# Side-chain recognition between a nanobody and a NIL domain-containing protein

The target was a bacterial NIL domain-containing protein, possibly a single domain of it.

Target sequence: MKSPKEKVCERVYLTFPKDLVKEPIVCWLAKKFDIIFNIRGSTVTSEMGLVAIEIEGERGEVEKALQWLRDKGVLVEPIEKNVIE

Starting nanobody, numbered sequentially rather than by an antibody scheme: EVQLVESGGGLVQPGGSLRLSCAASGFTFSRSIMSWVRQAPGKGLEWVAVILRKGRLADYVDSVKGRFTISRDNAKKSLYLQMNSLRAEDTAVYYCARLPWDDLDLYRAGGVRGQGTLVTVSS

The two are predicted to dock like this:
Amino acid sequence: MKSPKEKVCERVYLTFPKDLVKEPIVCWLAKKFDIIFNIRGSTVTSEMGLVAIEIEGERGEVEKALQWLRDKGVLVEPIEKNVIE
Amino acid sequence: EVQLVESGGGLVQPGGSLRLSCAASGFTFSRSIMSWVRQAPGKGLEWVAVILRKGRLADYVDSVKGRFTISRDNAKKSLYLQMNSLRAEDTAVYYCARLPWDDLDLYRAGGVRGQGTLVTVSS
């Protein structure tokens, strides 16, 4: 399904390099894109922040949001929903 | 069924080295964040190290930085912990753990871990 208007829900890991952990990237994400997301888990170590999110919206908008995160230097790794936890 | 089997523990003198291994099955290893946790006698679980899915990014508890190295071989579905310059305080049962997608609590060990392998550092 590749229609940009189709509603999708994507599960992703976001990895924030140490320098990005202090930036309000999640706030900007929420303001810039017409999406809804839910943070399912997070942890911060000395070298990185790791966040698991579900991000929901129109496919085109979700794809733009994920690409914007990559452009900011966030590592974005999609998670298949049927992977055994 | 998810299984994690640790091996490589033993008795070693201070300053020595050991390499722990963890064999994984029953889940998609290459898509999982993996960690090592340990439990010293009479103490709670302590997170030791975490490694991301591709193995390029890892981090450690401060007390082991520079001495321990976590690594993974996704083709062999295996996780490793190289432990150098061992100290008596490193004595513990070491567990391999998988972090579930929706619970990234390093100390809870994701609820799934093996039976552990004992490391004893005797002065």

All structures and changes in binding were computed predictions, not laboratory measurements.

## 1. W101F

With W101F in CDR3, the nanobody was expected to be a stronger binder. The starting design could not be placed reliably on the target, whereas F101 settled against target R11, Y13, R40, A52, I53 and I79. A phenyl ring plausibly suited this mix of nonpolar groups and arginine side chains. The mutant became the current lead.

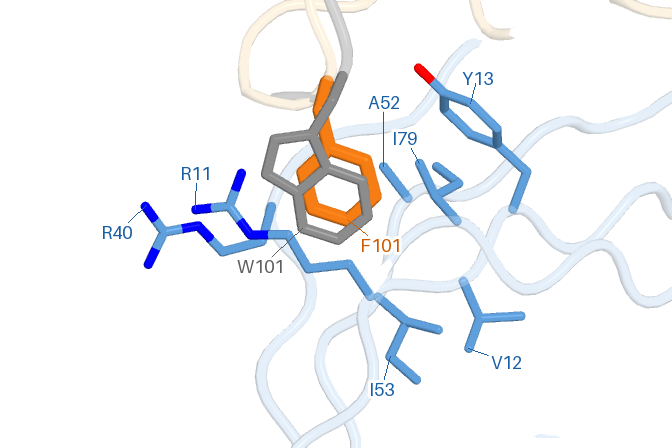
W101F near target R11, Y13, R40 and I79, with the old side chain gray, the new one orange and target residues blue. Here and below, any dashes link polar atoms that lie close in one sampled model; some don't hold up in repeat predictions, and the text doesn't count them.

## 2. F101Q

F101Q gave what was expected to be a much weaker binder than the current lead. No dependable binding arrangement remained, suggesting that a flexible, polar amide could not replace the ring beside target Y13, A52 and I79. F101 was retained.

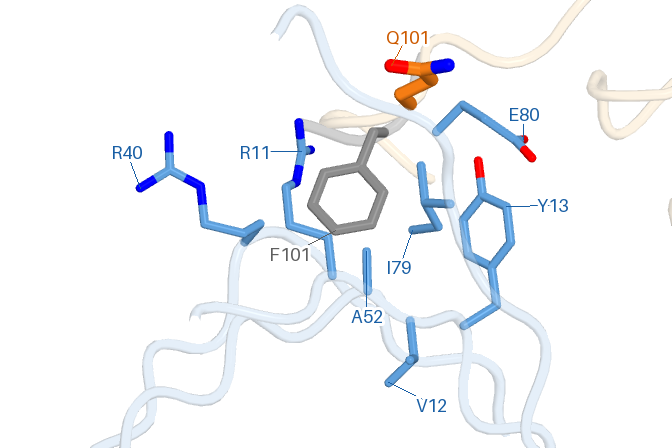
F101Q with target R11, Y13, R40, A52 and I79.

## 3. F101Y

A weaker binder was expected from F101Y, which was also set aside. Although tyrosine added only a hydroxyl, the nanobody's placement became uncertain. The site around target A52 and I53 may have lacked room or a hydrogen-bond partner for that group.

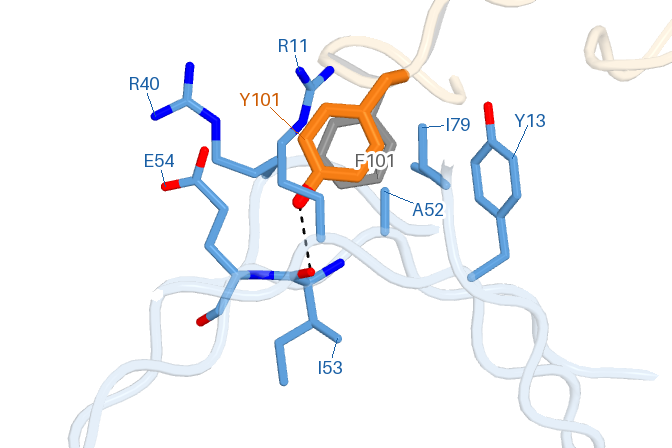
F101Y with target R11, Y13, R40, A52 and I53.

## 4. R53L

The CDR2 substitution R53L was expected to make a much stronger binder and entered the current lead. Leucine kept arginine's packing against target Y13 and E77 but gave up the salt bridge to E77. Meanwhile, binder R31 in CDR1 gained packing against target I79 and a hydrogen bond to its backbone. A compact nonpolar side chain apparently let the loops sit better, outweighing the lost charge pair.

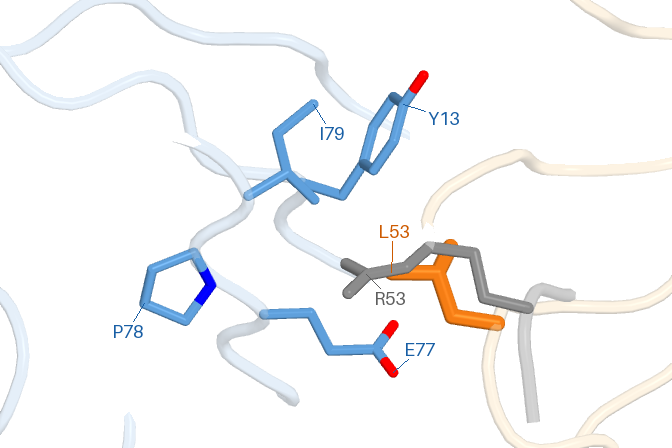
R53L beside target Y13, E77, P78 and I79.

## 5. L106I

The CDR3 mutant L106I was expected to bind about as well as the current lead. Leucine had rested against target T43, while isoleucine only grazed T43 and T45. Binder L104 gained contact with target Y13, and framework W47 lost contact with target T45. These shifts may have cancelled, and L106 stayed.

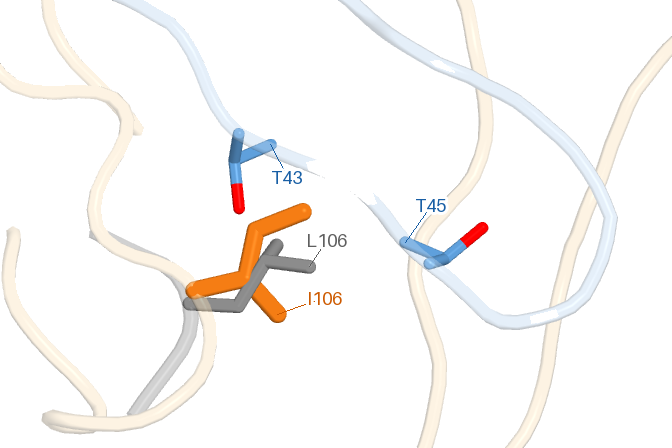
L106I near target T43 and T45.

## 6. L52F

L52F, in CDR2, was expected to produce a far weaker binder. Leucine had fitted against target T15, M48 and L50, but with phenylalanine the complex could not be modelled reliably. The rigid ring was probably too bulky there, and it was not kept.

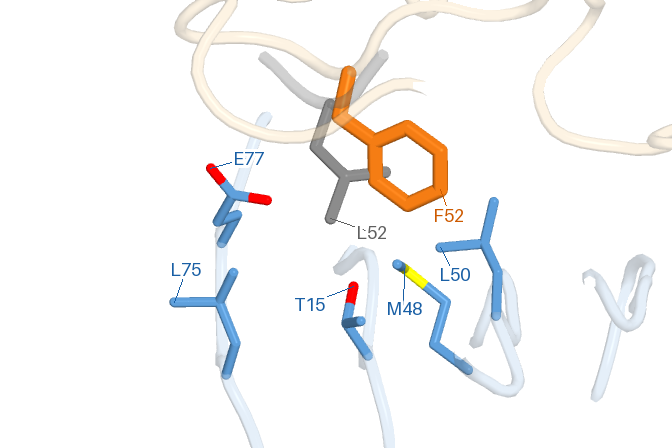
L52F with target T15, M48, L50 and L75.

## 7. F101W

Restoring tryptophan through F101W, now alongside binder L53, was expected to give a much weaker binder. The indole reached largely the same target residues as phenylalanine, adding V12 and losing E54. Those contacts hardly explained so large a drop, though the bigger ring may have fitted awkwardly. The current lead kept F101.

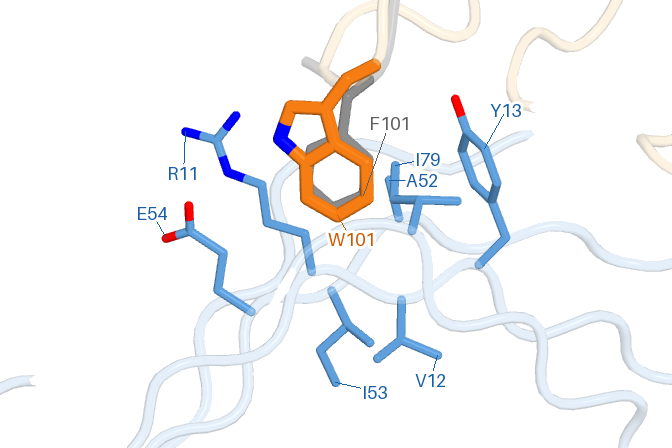
F101W among target R11, V12, Y13, E54 and I79.

## 8. L52T

A stronger binder was expected from L52T, which joined F101 and L53 in the current lead. Threonine preserved contact with target T15 and M48 and exchanged L50 for L75. The backbones of binder L53 and K54 gained hydrogen bonds to target E77, and binder R56 came against target L75. The smaller side chain seemingly allowed CDR2 to settle more closely.

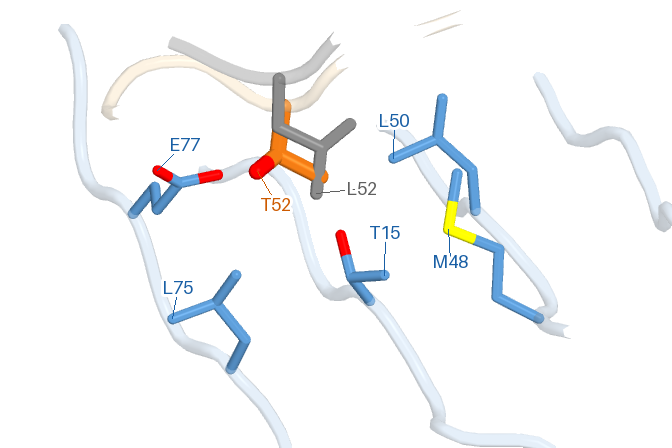
L52T with target T15, M48, L50, L75 and E77.

## 9. L104Y

The CDR3 mutant L104Y was expected to be a far weaker binder and was discarded. Leucine had lain across the target's strands, touching Y13, G41, S42, T43, L50, V51 and A52. Tyrosine lost Y13, T43 and V51 from that set, suggesting that a long, flat side chain matched this surface less well than a branched aliphatic one.

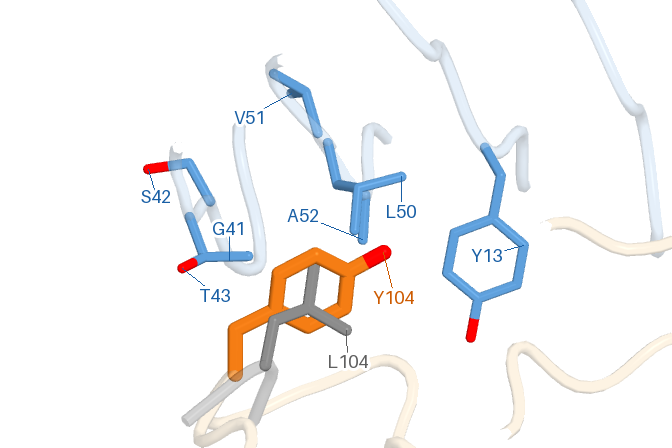
L104Y over target Y13, G41, S42, T43, L50, V51 and A52.

## 10. D102Y

With D102Y, also in CDR3, the expectation was a weaker binder. Aspartate had packed against target R40 and formed a salt bridge with it, whereas tyrosine made only glancing contact. Losing the complementary charge was the likely cost, and D102 remained.

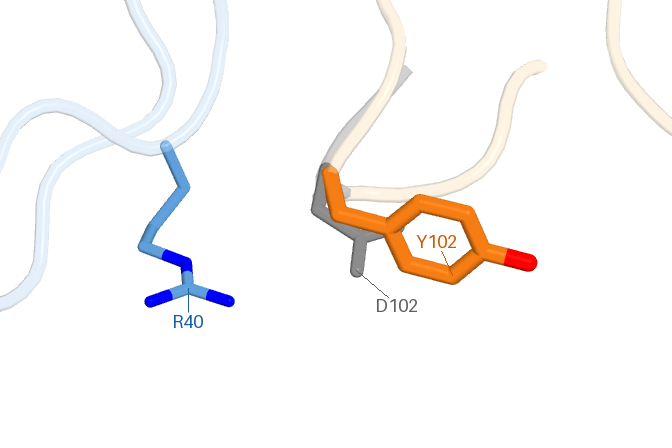
D102Y beside target R40.

## 11. T52Q

T52Q was expected to yield a weaker binder than the current lead. Glutamine still touched target T15 and L75 but no longer M48. Binder K54 gained packing and a salt bridge with target E77, and binder L57 moved from target T15 to P17. However, the backbone hydrogen bonds from binder L53 and K54 to target E77 disappeared. The longer side chain may have displaced the loop, and T52 was retained.

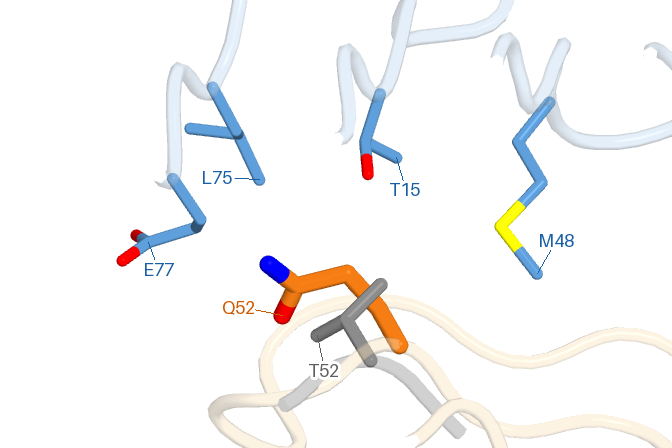
T52Q with target T15, M48, L75 and E77.

## 12. V50E

A much weaker binder was expected from V50E in CDR2, and valine stayed. Valine had only brushed target T45 and M48, and glutamate likewise skimmed T43, M48 and L50. Binder D102 gained a salt bridge to target R11, but binder D59 lost its hydrogen bond to target S46, and binder L104 lost contact with target V51. An unpaired charge near nonpolar residues probably disturbed the surrounding interface.

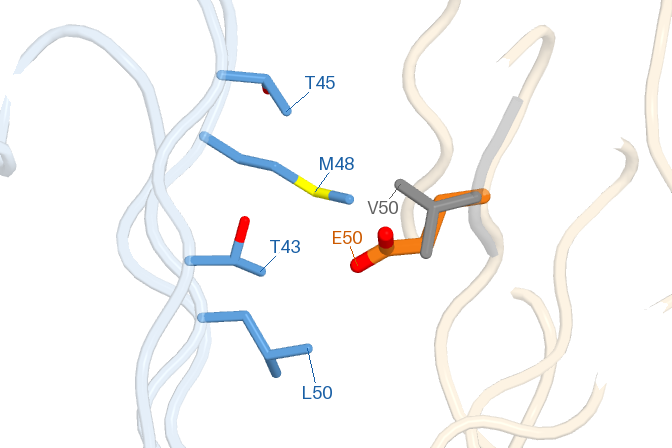
V50E near target T43, T45, M48 and L50.

## 13. L53I

L53I left predicted binding essentially unchanged. Isoleucine packed against target Y13 and E77 as leucine had, although the backbone hydrogen bonds from binder residues 53 and 54 to E77 were lost. Either aliphatic isomer seemed acceptable, and those bonds appeared dispensable in this setting. The current lead kept L53.

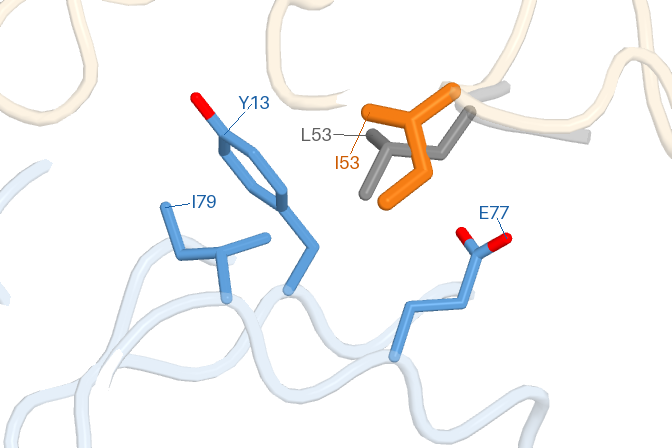
L53I beside target Y13, E77 and I79.

## 14. R56E

The CDR2 charge reversal R56E was expected to make neither a stronger nor a weaker binder. Both side chains lay against target L75, and glutamate brought a like charge near target E77 without evident penalty. Charge seemed to matter little at this position, and R56 stayed.

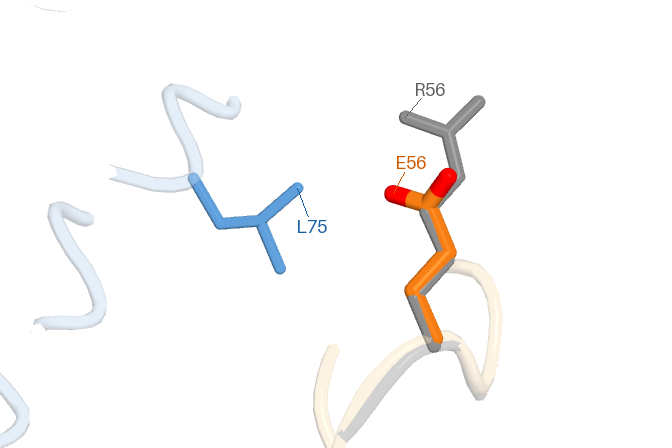
R56E beside target L75.

## 15. L106I

Tried again with binder T52 present, L106I was expected to bind much like the current lead. Packing against target T43 again gave way to light contact with T43 and T45. Binder Y107 gained a hydrogen bond to the backbone of target V44, while binder L104 lost contact with target T43. The exchange appeared even and was not adopted.

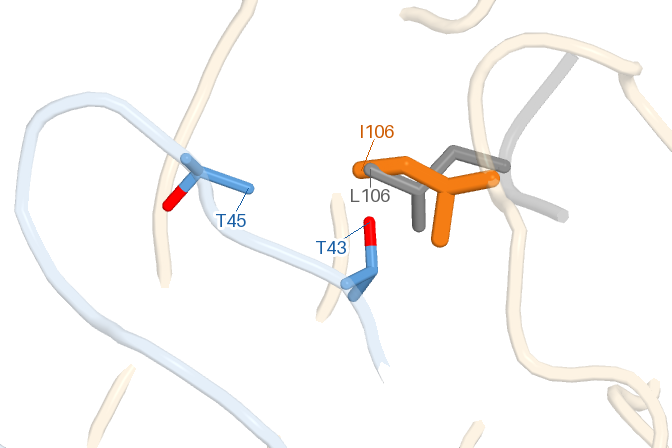
L106I with target T43 and T45.

## 16. F101R

The F101R mutant was expected to be a far weaker binder, and no trustworthy arrangement of the complex emerged. Arginine removed the phenyl ring and brought positive charge to a site flanked by target R11 and R40, both plausible penalties. F101 was kept.

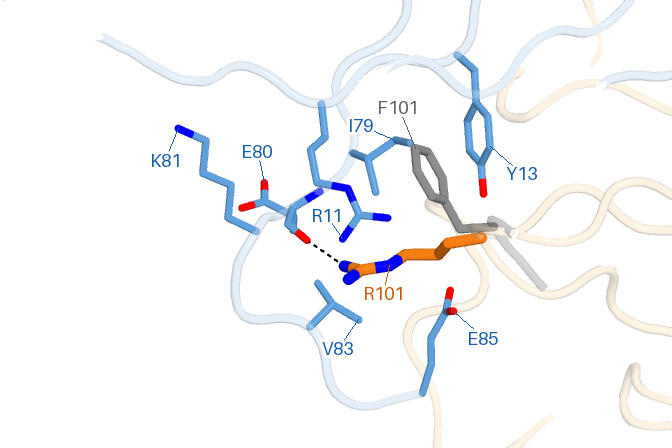
F101R with target R11, Y13, I79, E80 and E85.

## 17. L99F

L99F in CDR3 was expected to give a weaker binder and was not carried forward. Both residues made only marginal contact with target Y13. Binder F101 gained contact with target V12 and binder Y107 bonded to the backbone of target V44, while binder L104 lost target T43. These mixed changes did not clearly explain the decline.

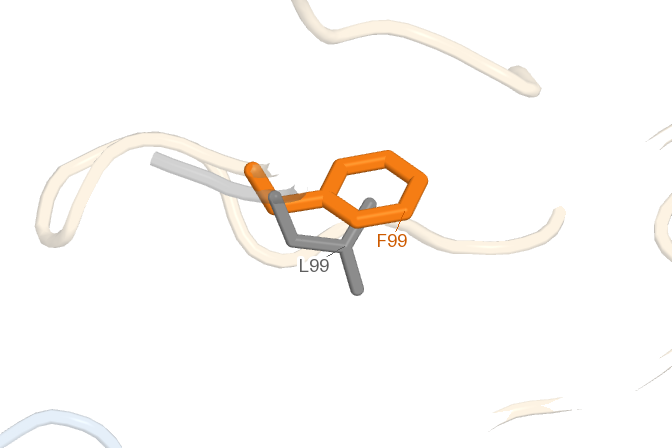
L99F, with no target residue close enough to be drawn.

## The resulting design and the target's preferences

The best design combined W101F, R53L and L52T. It had a confidently modelled interface and was expected to be a much stronger binder than the starting nanobody.

Final sequence: EVQLVESGGGLVQPGGSLRLSCAASGFTFSRSIMSWVRQAPGKGLEWVAVITLKGRLADYVDSVKGRFTISRDNAKKSLYLQMNSLRAEDTAVYYCARLPFDDLDLYRAGGVRGQGTLVTVSS

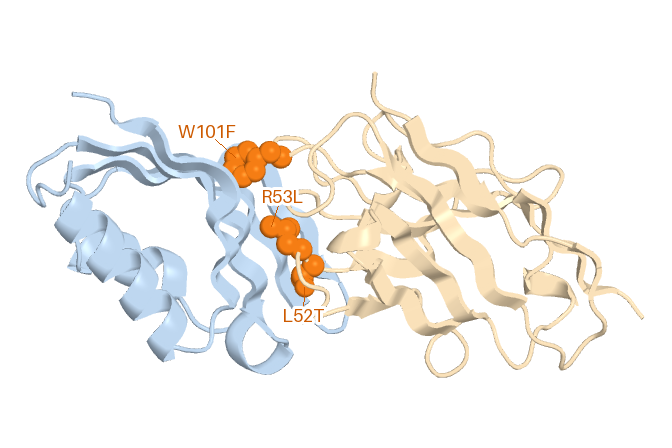
The whole final complex, with the target pale blue, the binder pale orange and side chains that differ from the start as orange spheres.

The predictions favored closely fitted nonpolar side chains on the target's strands. In CDR3, position 101 called for phenylalanine against target R11, Y13, R40 and I79, with tryptophan, tyrosine, glutamine and arginine all faring worse. Leucine was preferred to tyrosine at binder position 104, as was aspartate at 102, where it paired with target R40.

In CDR2, the predictions favored small threonine at 52, beside target T15, M48 and L75, and leucine or isoleucine at 53, against target Y13 and E77. The modelled interface also included binder R31 against target I79, and polar contacts from binder D59 and K65 to the target's S46–E47 loop, although these positions were never varied.

Binder positions 56 and 106 tolerated the substitutions tried without predicted benefit. The changes to avoid were added bulk at 52, aromatic replacements at 99, 102 and 104, arginine at 53 and an acidic side chain at 50. A new salt bridge did not by itself signal stronger predicted binding, and the fit of the surrounding loops appeared to matter more.